# Designing a minibinder against a DUF2187 protein

The target is a DUF2187 domain-containing protein from Bacillales.

Target sequence: MNDKHIHDVTIIDFMKTGHNTCFVKVSGFDAGIEKKFEGEVKFVGDVPYGDLLHPQRSHLSGSCREFVRSVLMHKYHQGKFE

Starting binder sequence: MDPKLVEEILKATADNLFPEEKHMSSKEKLREYPGEVREFLEENVANPELKRAVLERLEEYAN

Co-folded model of the target and the binder:
């Protein structure tokens, strides 16, 4: 059960697709707009890409977008997508 | 810094920022929109050595 006041993101799956690339599928809850979300993020090196994180095209609230980016980058640097 | 990684980041950046420019190659996007690409890289590449390398390479496309 999602807490309506806390952002949440969960890694559904990930796949390495090259030496420096990894796709990560996520789902979660955006407390800023009180809606669930799903999306994909592509890492090239330690740089994450995707509409979910895009400053103009993302449907996430700004605080949730930053939260998701931070969580994913932290997990990447911990080696969680290896 | 691995030059293949630098090129991959530039390609991914150009294609992520301008997916609707389907008639343009990634290299053409880097030449046409260097300001937008530079801004993204400045904000989103955490590793300072990698940031320097991608920005330096971007300027070679833009000039």
């Amino acid at each position: 059960m999602n807490d309506k006041h806390i952002h949440d993101v969960t890694i559904i799956d990930f796949m390495k697709t090259g030496h420096n690339t990894c796709f990560v599928k996520v789902s979660g809850f955006d407390a800023g707009i009180e809606k669930k979300f799903e999306g994909e993020v592509k890492f090239v090196g330690d740089v994450p890409y995707g509409d979910l994180l895009h400053p103009q095209r993302s449907h996430l609230s700004g605080s949730c977008r930053e939260f998701v980016r931070s969580v994913l980058m932290h997990k990447y640097h911990q080696g969680k997508f290896e | 810094m691995d030059p293949k990684l630098v090129e991959e980041i530039l390609k991914a950046t150009a294609d992520n920022l301008f997916p609707e420019e389907k008639h343009m190659s990634s290299k053409e996007k880097l030449r046409e929109y260097p300001g937008e690409v530079r801004e993204f890289l400045e904000e989103n590449v955490a590793n300072p050595e990698l940031k320097r390398a991608v920005l330096e390479r971007l300027e070679e496309y833009a000039n």

All structures and outcomes here are computed predictions of binding, not measurements.

## Binder helices 1 and 3

Problem: What does I9K, in helix 1, do to the starting design?

Solution: The variant ranks far lower. The binder's Ile9 rests against the target's Val44 and makes a backbone hydrogen bond to Tyr49. With lysine, the model cannot place the binder reliably. A charged group probably suits this hydrophobic surface poorly, so Ile9 stays.

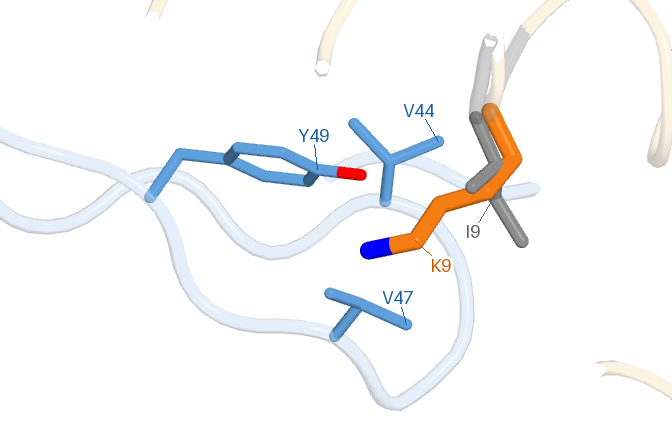
I9K overlaid on the earlier design's pose near target Val44, Val47 and Tyr49, with the old side chain gray, the new one orange and the target's residues blue. The close-ups each come from a single predicted structure, whose polar contacts are dashed; only those that persist from model to model count as bonds in the text.

Problem: How does N44I, in helix 3, compare with the running best?

Solution: The modelled interface deteriorates. The binder's Asn44 only grazes the target's Val47 and Arg69, whereas isoleucine lies against both and against Pro48. However, the binder's Phe40 loses its contact with Val47. The new packing may come at the expense of a more useful contact, and the substitution is dropped.

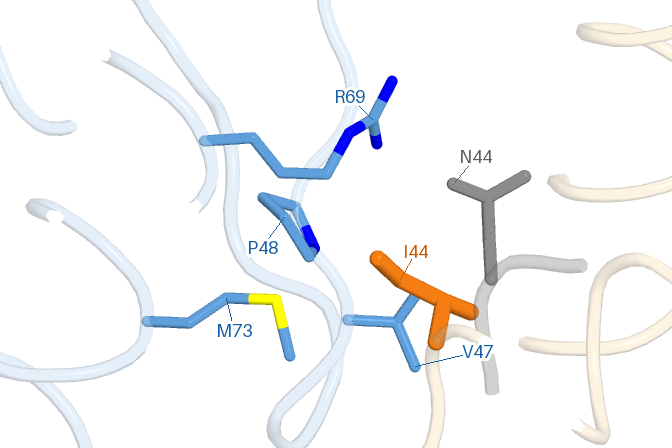
N44I beside target Val47, Pro48, Arg69 and Met73.

Problem: What follows from combining E8Q and L17R in helix 1 with A46L in the loop after helix 3?

Solution: The set is predicted to be tolerated, with no real change in rank. The binder's Glu8 hydrogen-bonds to the target's Asn20, which glutamine merely brushes. Arg17 turns a marginal binder position into a backbone hydrogen bond with the target's His54 and a contact with Pro55, while Leu46 settles against the target's Met73. Gains and losses may cancel, or each may be unimportant. The starting design remains the running best.

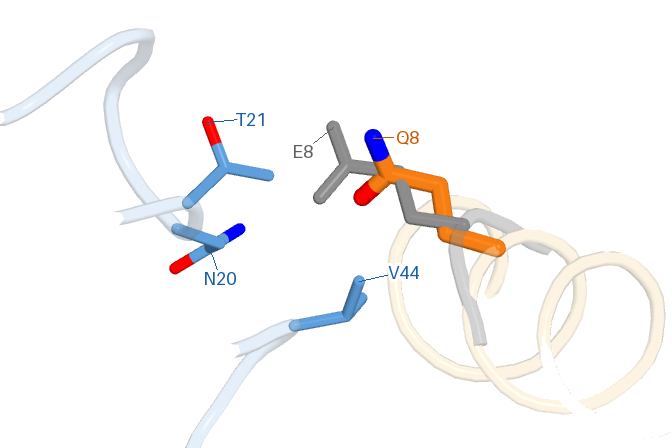
E8Q near target Asn20, Thr21 and Val44.

Problem: What is the effect of A12I, in helix 1?

Solution: The predicted effect is negative. The binder's Ala12 touches the target's Tyr49, and isoleucine reaches Val44 as well. The binder's Glu8 trades its hydrogen bond to Asn20 for contact with Val44, and its Asn44 meets the target's Arg69. These shifts do not clearly explain the decline, though a branched hydrophobic side chain may fit awkwardly here. Ala12 is retained.

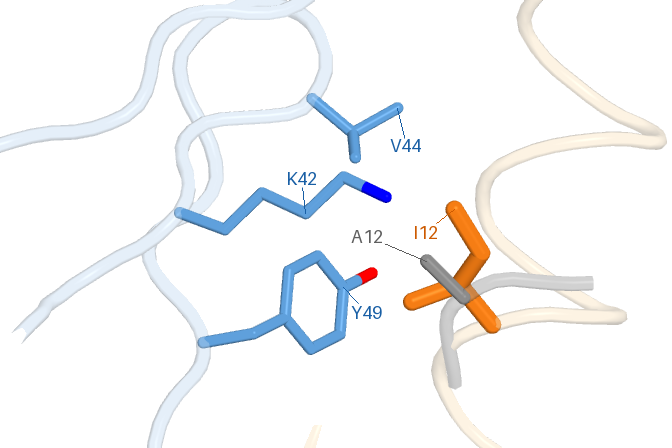
A12I with target Lys42, Val44 and Tyr49.

## Binder helix 1 and its neighbouring helices

Problem: How does the design respond to N16Y, further along helix 1?

Solution: The modelled interface improves. The binder's Asn16 touches the target's Tyr49 and makes a backbone hydrogen bond to Arg57. Tyrosine spreads across Tyr49, Gly50 and His54, hydrogen-bonds to the backbone of the latter two, and bonds to His54 through its own backbone. A broad ring with a polar tip seems well matched to this place where a strand gives way to a loop.

Elsewhere, the binder's Glu20 and Glu43 form salt bridges with the target's Arg57 and Arg69, respectively. The variant ranks higher even though Glu43 approaches the target's like-charged Glu66 and Glu8 loses its bond to Asn20. It becomes the running best.

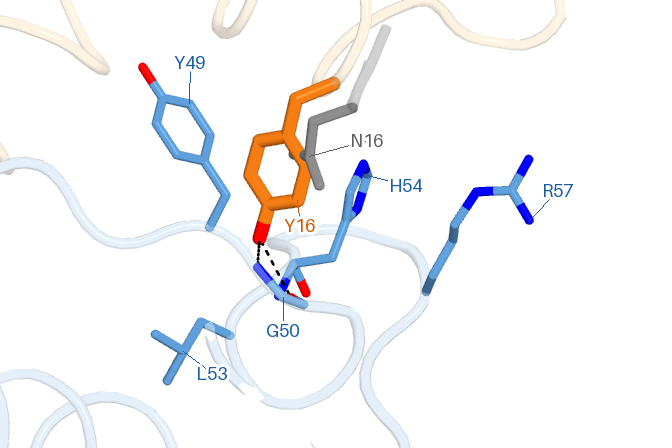
N16Y among target Tyr49, Gly50, Leu53, His54 and Arg57.

Problem: What happens with L5V, near the start of helix 1?

Solution: This variant ranks lower. The binder's Leu5 spans the target's Asn20 and Val44, but valine reaches only Asn20. The shorter side chain probably covers this edge less well, and leucine is kept.

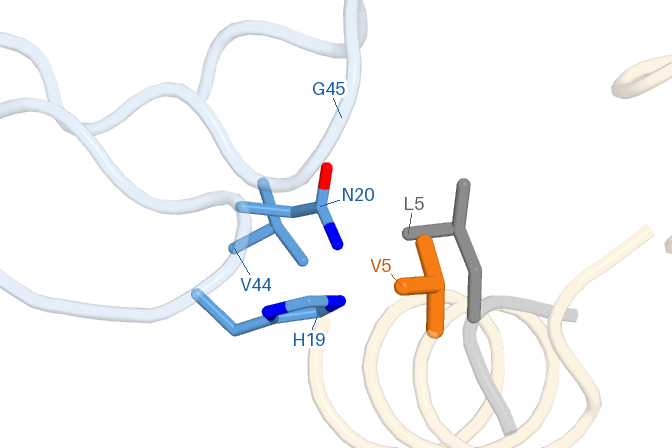
L5V near target His19, Asn20, Val44 and Gly45.

Problem: How do A12K and T13L in helix 1 fare together with L50N in helix 4?

Solution: The combination is predicted to be severely damaging. Beforehand, the binder's Ala12 touches the target's Tyr49, Thr13 hydrogen-bonds to it, and Leu50 skims the target's Asp46. Afterwards, no dependable binding arrangement emerges. Leucine lacks threonine's hydroxyl, and Lys12 could repel the target's nearby Lys42, but no single substitution can be blamed. All are discarded.

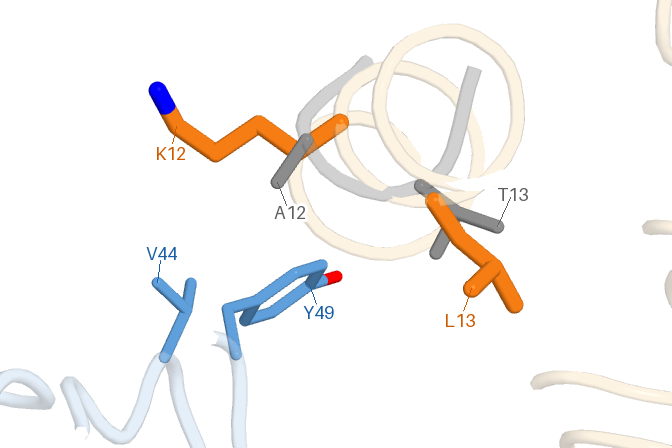
A12K and T13L beside target Val44 and Tyr49.

Problem: What does S26Y, in helix 2, do?

Solution: It is predicted to be advantageous. Neither serine nor tyrosine at this binder position makes lasting contact with the target, so the contacts do not explain the gain. An indirect effect on the binder's fold is possible. Tyr26 joins Tyr16 in the running best.

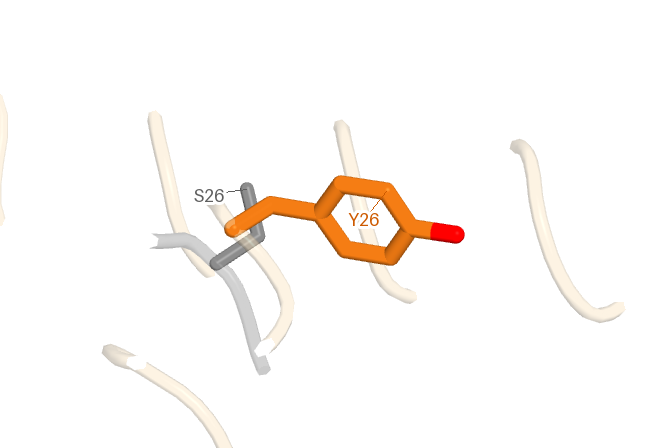
S26Y, with no target residue close enough to be drawn.

Problem: Where does the helix 1 combination L5H, A12I and T13Y rank?

Solution: It ranks far below the running best. The binder's Leu5 originally meets the target's Asn20, while Ala12 and Thr13 engage Tyr49. The variant's placement is too uncertain to assign new contacts. Larger residues may crowd this face of the helix, and A12I is already unfavorable alone, but the contributions cannot be separated. None is adopted.

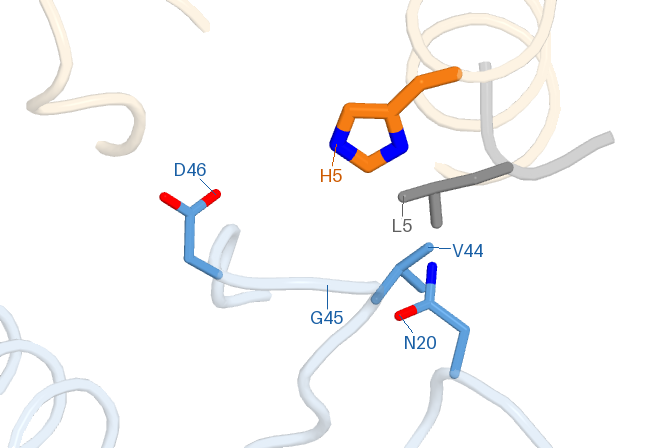
L5H near target Asn20, Val44, Gly45 and Asp46.

Problem: What comes of L5V and E8R in helix 1, plus E20N in the following loop?

Solution: The modelled interface deteriorates sharply. The binder's Val5 touches the target's Asn20, as leucine does. Where Glu8 has only glancing contacts, Arg8 hydrogen-bonds to the backbone of the target's His19 and leans on Val44. Neutralizing the binder's Glu20 removes its salt bridge with Arg57. That loss, the charge reversal and the previously unfavorable valine could each contribute. The running best is unchanged.

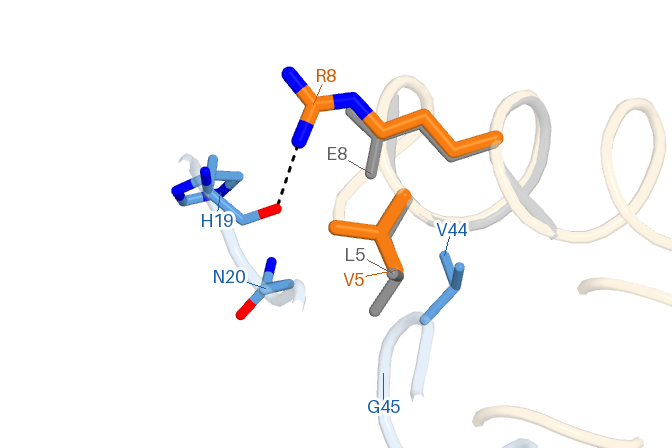
E8R and L5V with target His19, Asn20, Val44 and Gly45.

Problem: How does A12E, in helix 1, affect the running best?

Solution: The predicted effect is positive. The binder's Ala12 reaches only the target's Tyr49. Glutamate lies along Tyr49, Val44 and Lys42 and forms a salt bridge with Lys42, although the binder's Ile9 loses touch with Val44. Since isoleucine at position 12 also reaches Val44 yet ranks lower, the complementary charge is the likelier source of the gain. Glu12 is carried forward.

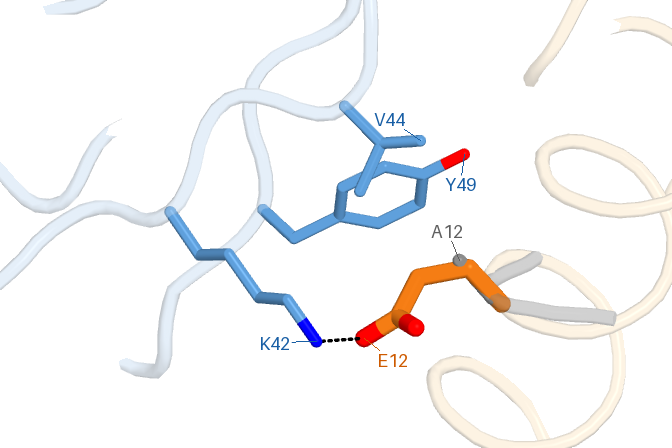
A12E beside target Lys42, Val44 and Tyr49.

Problem: What is the result of I9M, in helix 1?

Solution: The variant ranks lower. The binder's Ile9 now sits against the target's Val47, with its backbone bonded to Tyr49. Methionine touches both Val44 and Val47, but that hydrogen bond disappears, as does the contact between the binder's Leu17 and the target's Pro55. Isoleucine's compact, branched shape may seat the helix better than a flexible chain does, and it stays.

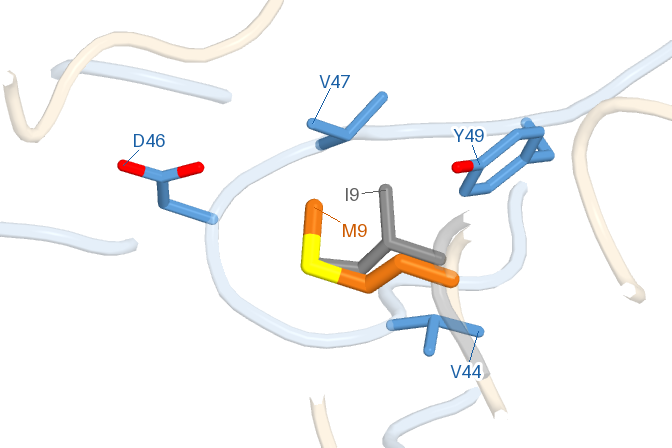
I9M among target Val44, Asp46, Val47 and Tyr49.

## The binder's loops and their surroundings

Problem: Does E20D, in the loop after helix 1, change the ranking?

Solution: The predicted effect is neutral. Both acidic residues at this binder position form a salt bridge with the target's Arg57, whose long, flexible side chain can presumably accommodate either. The running best keeps Glu20.

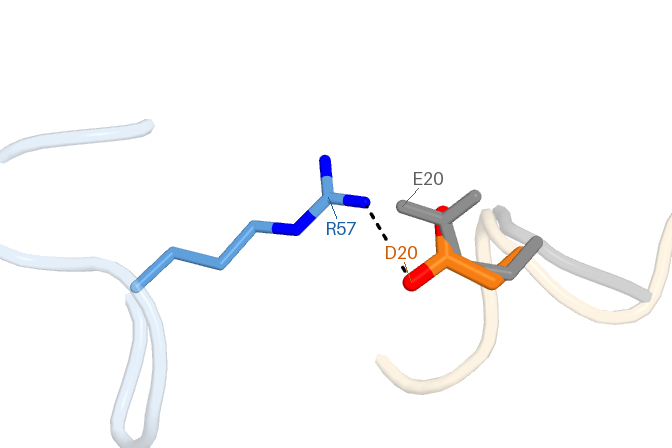
E20D with target Arg57.

Problem: How does A46Y, in the loop after helix 3, fare?

Solution: It is predicted to be tolerated, ranking about level with the running best. The binder's Ala46 touches the target's His77, and tyrosine adds Asp46 and Met73. Together with the earlier leucine variant, this suggests a site that has room for bulk but does not reward it. Alanine remains.

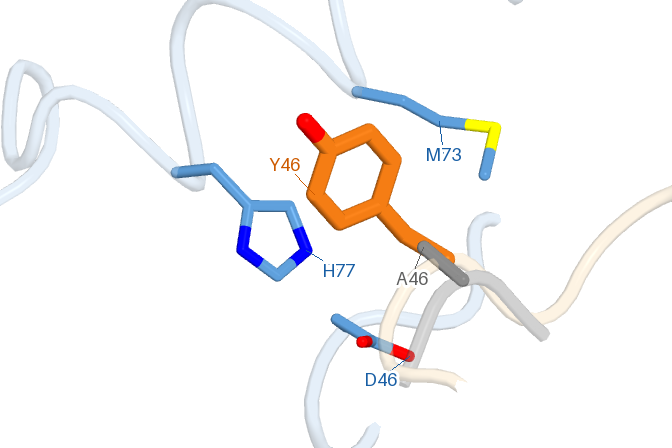
A46Y near target Asp46, Met73 and His77.

Problem: What do the loop substitutions P19A and V45T do together with K27E in helix 2?

Solution: The modelled interface improves. The binder's Pro19 rests on the target's Arg57, which alanine hardly reaches. Position 27 has no persistent target contact with either charge, and the binder's Thr45 meets the target's Val47 just as the similarly shaped valine does. The binder's Ile9 regains Val44, while Glu20 loses its salt bridge, which therefore appears dispensable here. The contacts offer no clear explanation, and no substitution can take individual credit. All three enter the running best.

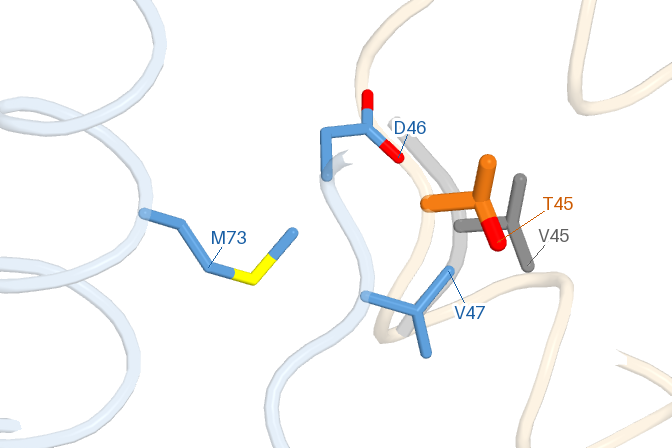
V45T beside target Asp46, Val47 and Met73.

## Binder helix 1 along the target's strand and loop

Problem: What does I9Y, in helix 1, do to the running best?

Solution: It is predicted to be highly damaging. Like Ile9, tyrosine contacts the target's Val44 and Val47, but it hydrogen-bonds to the Val44 backbone and loses the backbone bond to Tyr49. The binder's Leu5, Glu8 and Glu12 lose their packing against Asn20, Val44 and Lys42, respectively. New contacts from the binder's Leu17 to His54 and Ala46 to His77 do not compensate. The ring probably displaces the helix, so Ile9 is kept.

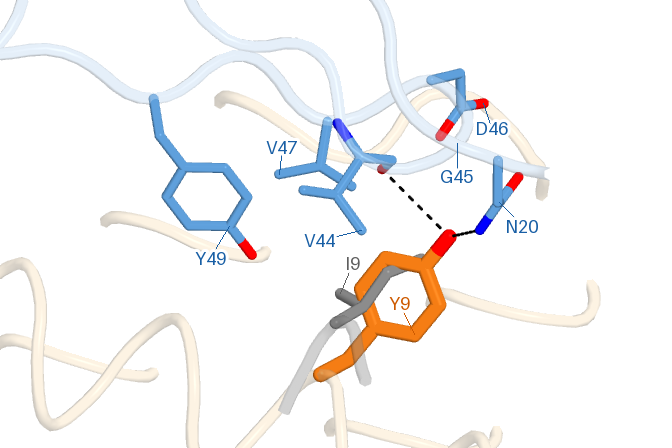
I9Y among target Asn20, Val44, Gly45, Asp46, Val47 and Tyr49.

Problem: What is the effect of Y16P, in helix 1?

Solution: The predicted effect is strongly negative. Of the binder's Tyr16 contacts with the target's Tyr49, Gly50 and His54, proline preserves only the backbone hydrogen bond to His54. The binder's Glu12 loses its packing against Lys42 and Val44, and Glu43 its salt bridge with Arg69, though Ala46 picks up the target's His77. Removing the ring and hydroxyl probably accounts for much of the decline, and proline may also distort the helix. Tyr16 stays.

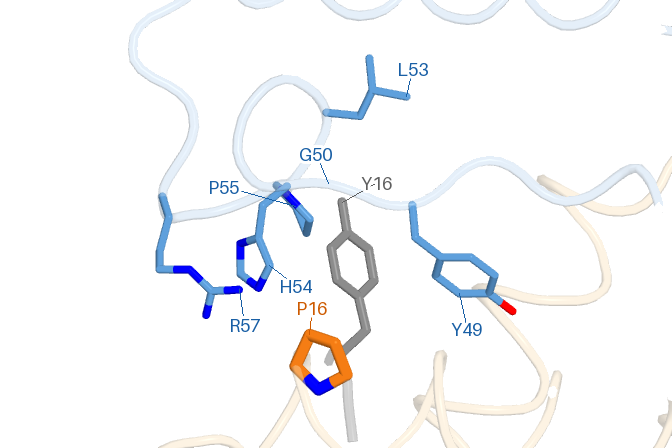
Y16P near target Tyr49, Gly50, Leu53, His54, Pro55 and Arg57.

## What this target wants from a binder

The best design overall carries A12E, N16Y, P19A, S26Y, K27E and V45T. It ranks far higher than the starting design, and its interface is predicted with confidence.

Final binder sequence: MDPKLVEEILKETADYLFAEEKHMSYEEKLREYPGEVREFLEENTANPELKRAVLERLEEYAN

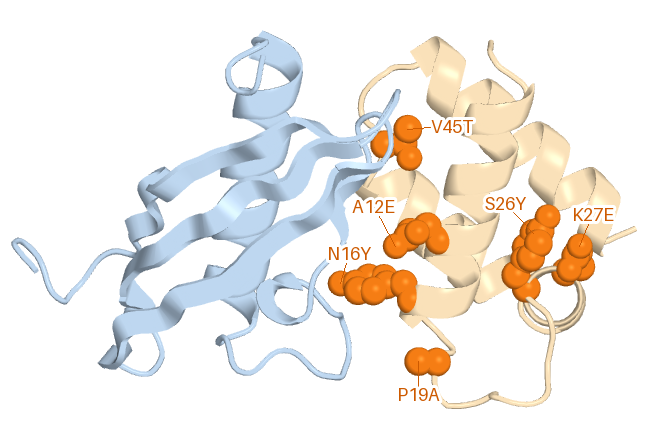
The whole final complex, with the target pale blue, the binder pale orange and the side chains that differ from the start shown as orange spheres.

The predictions favor a binder whose helix 1 follows the target's strand surface at Lys42, Val44, Val47 and Tyr49. Binder position 9 prefers a compact, branched hydrophobic residue, isoleucine, against the valines. Position 12 benefits from an acid that pairs with Lys42. Position 16 favors tyrosine, which covers Tyr49 and hydrogen-bonds to the loop backbone at Gly50 and His54. At position 5, beside Asn20, leucine ranks above valine.

The binder's Thr13 hydrogen-bonds to Tyr49, Phe40 covers Val47 and Tyr49, and Glu43 pairs with Arg69. These are reasonable to keep, although none is tested alone. In the binder's loops, Thr45 touches the target's Val47, and the backbones of Ala46 and Asn47 bond to the target's Asp46. Positions 20 and 46 allow some variation, and Tyr26 is favored for reasons the contacts do not reveal.

The predictions argue against lysine, methionine or tyrosine at binder position 9, isoleucine at 12 or 44, and proline at 16. Extra contact alone is a poor guide, since several variants touch more of the target yet rank no higher, or rank lower as existing interactions are lost.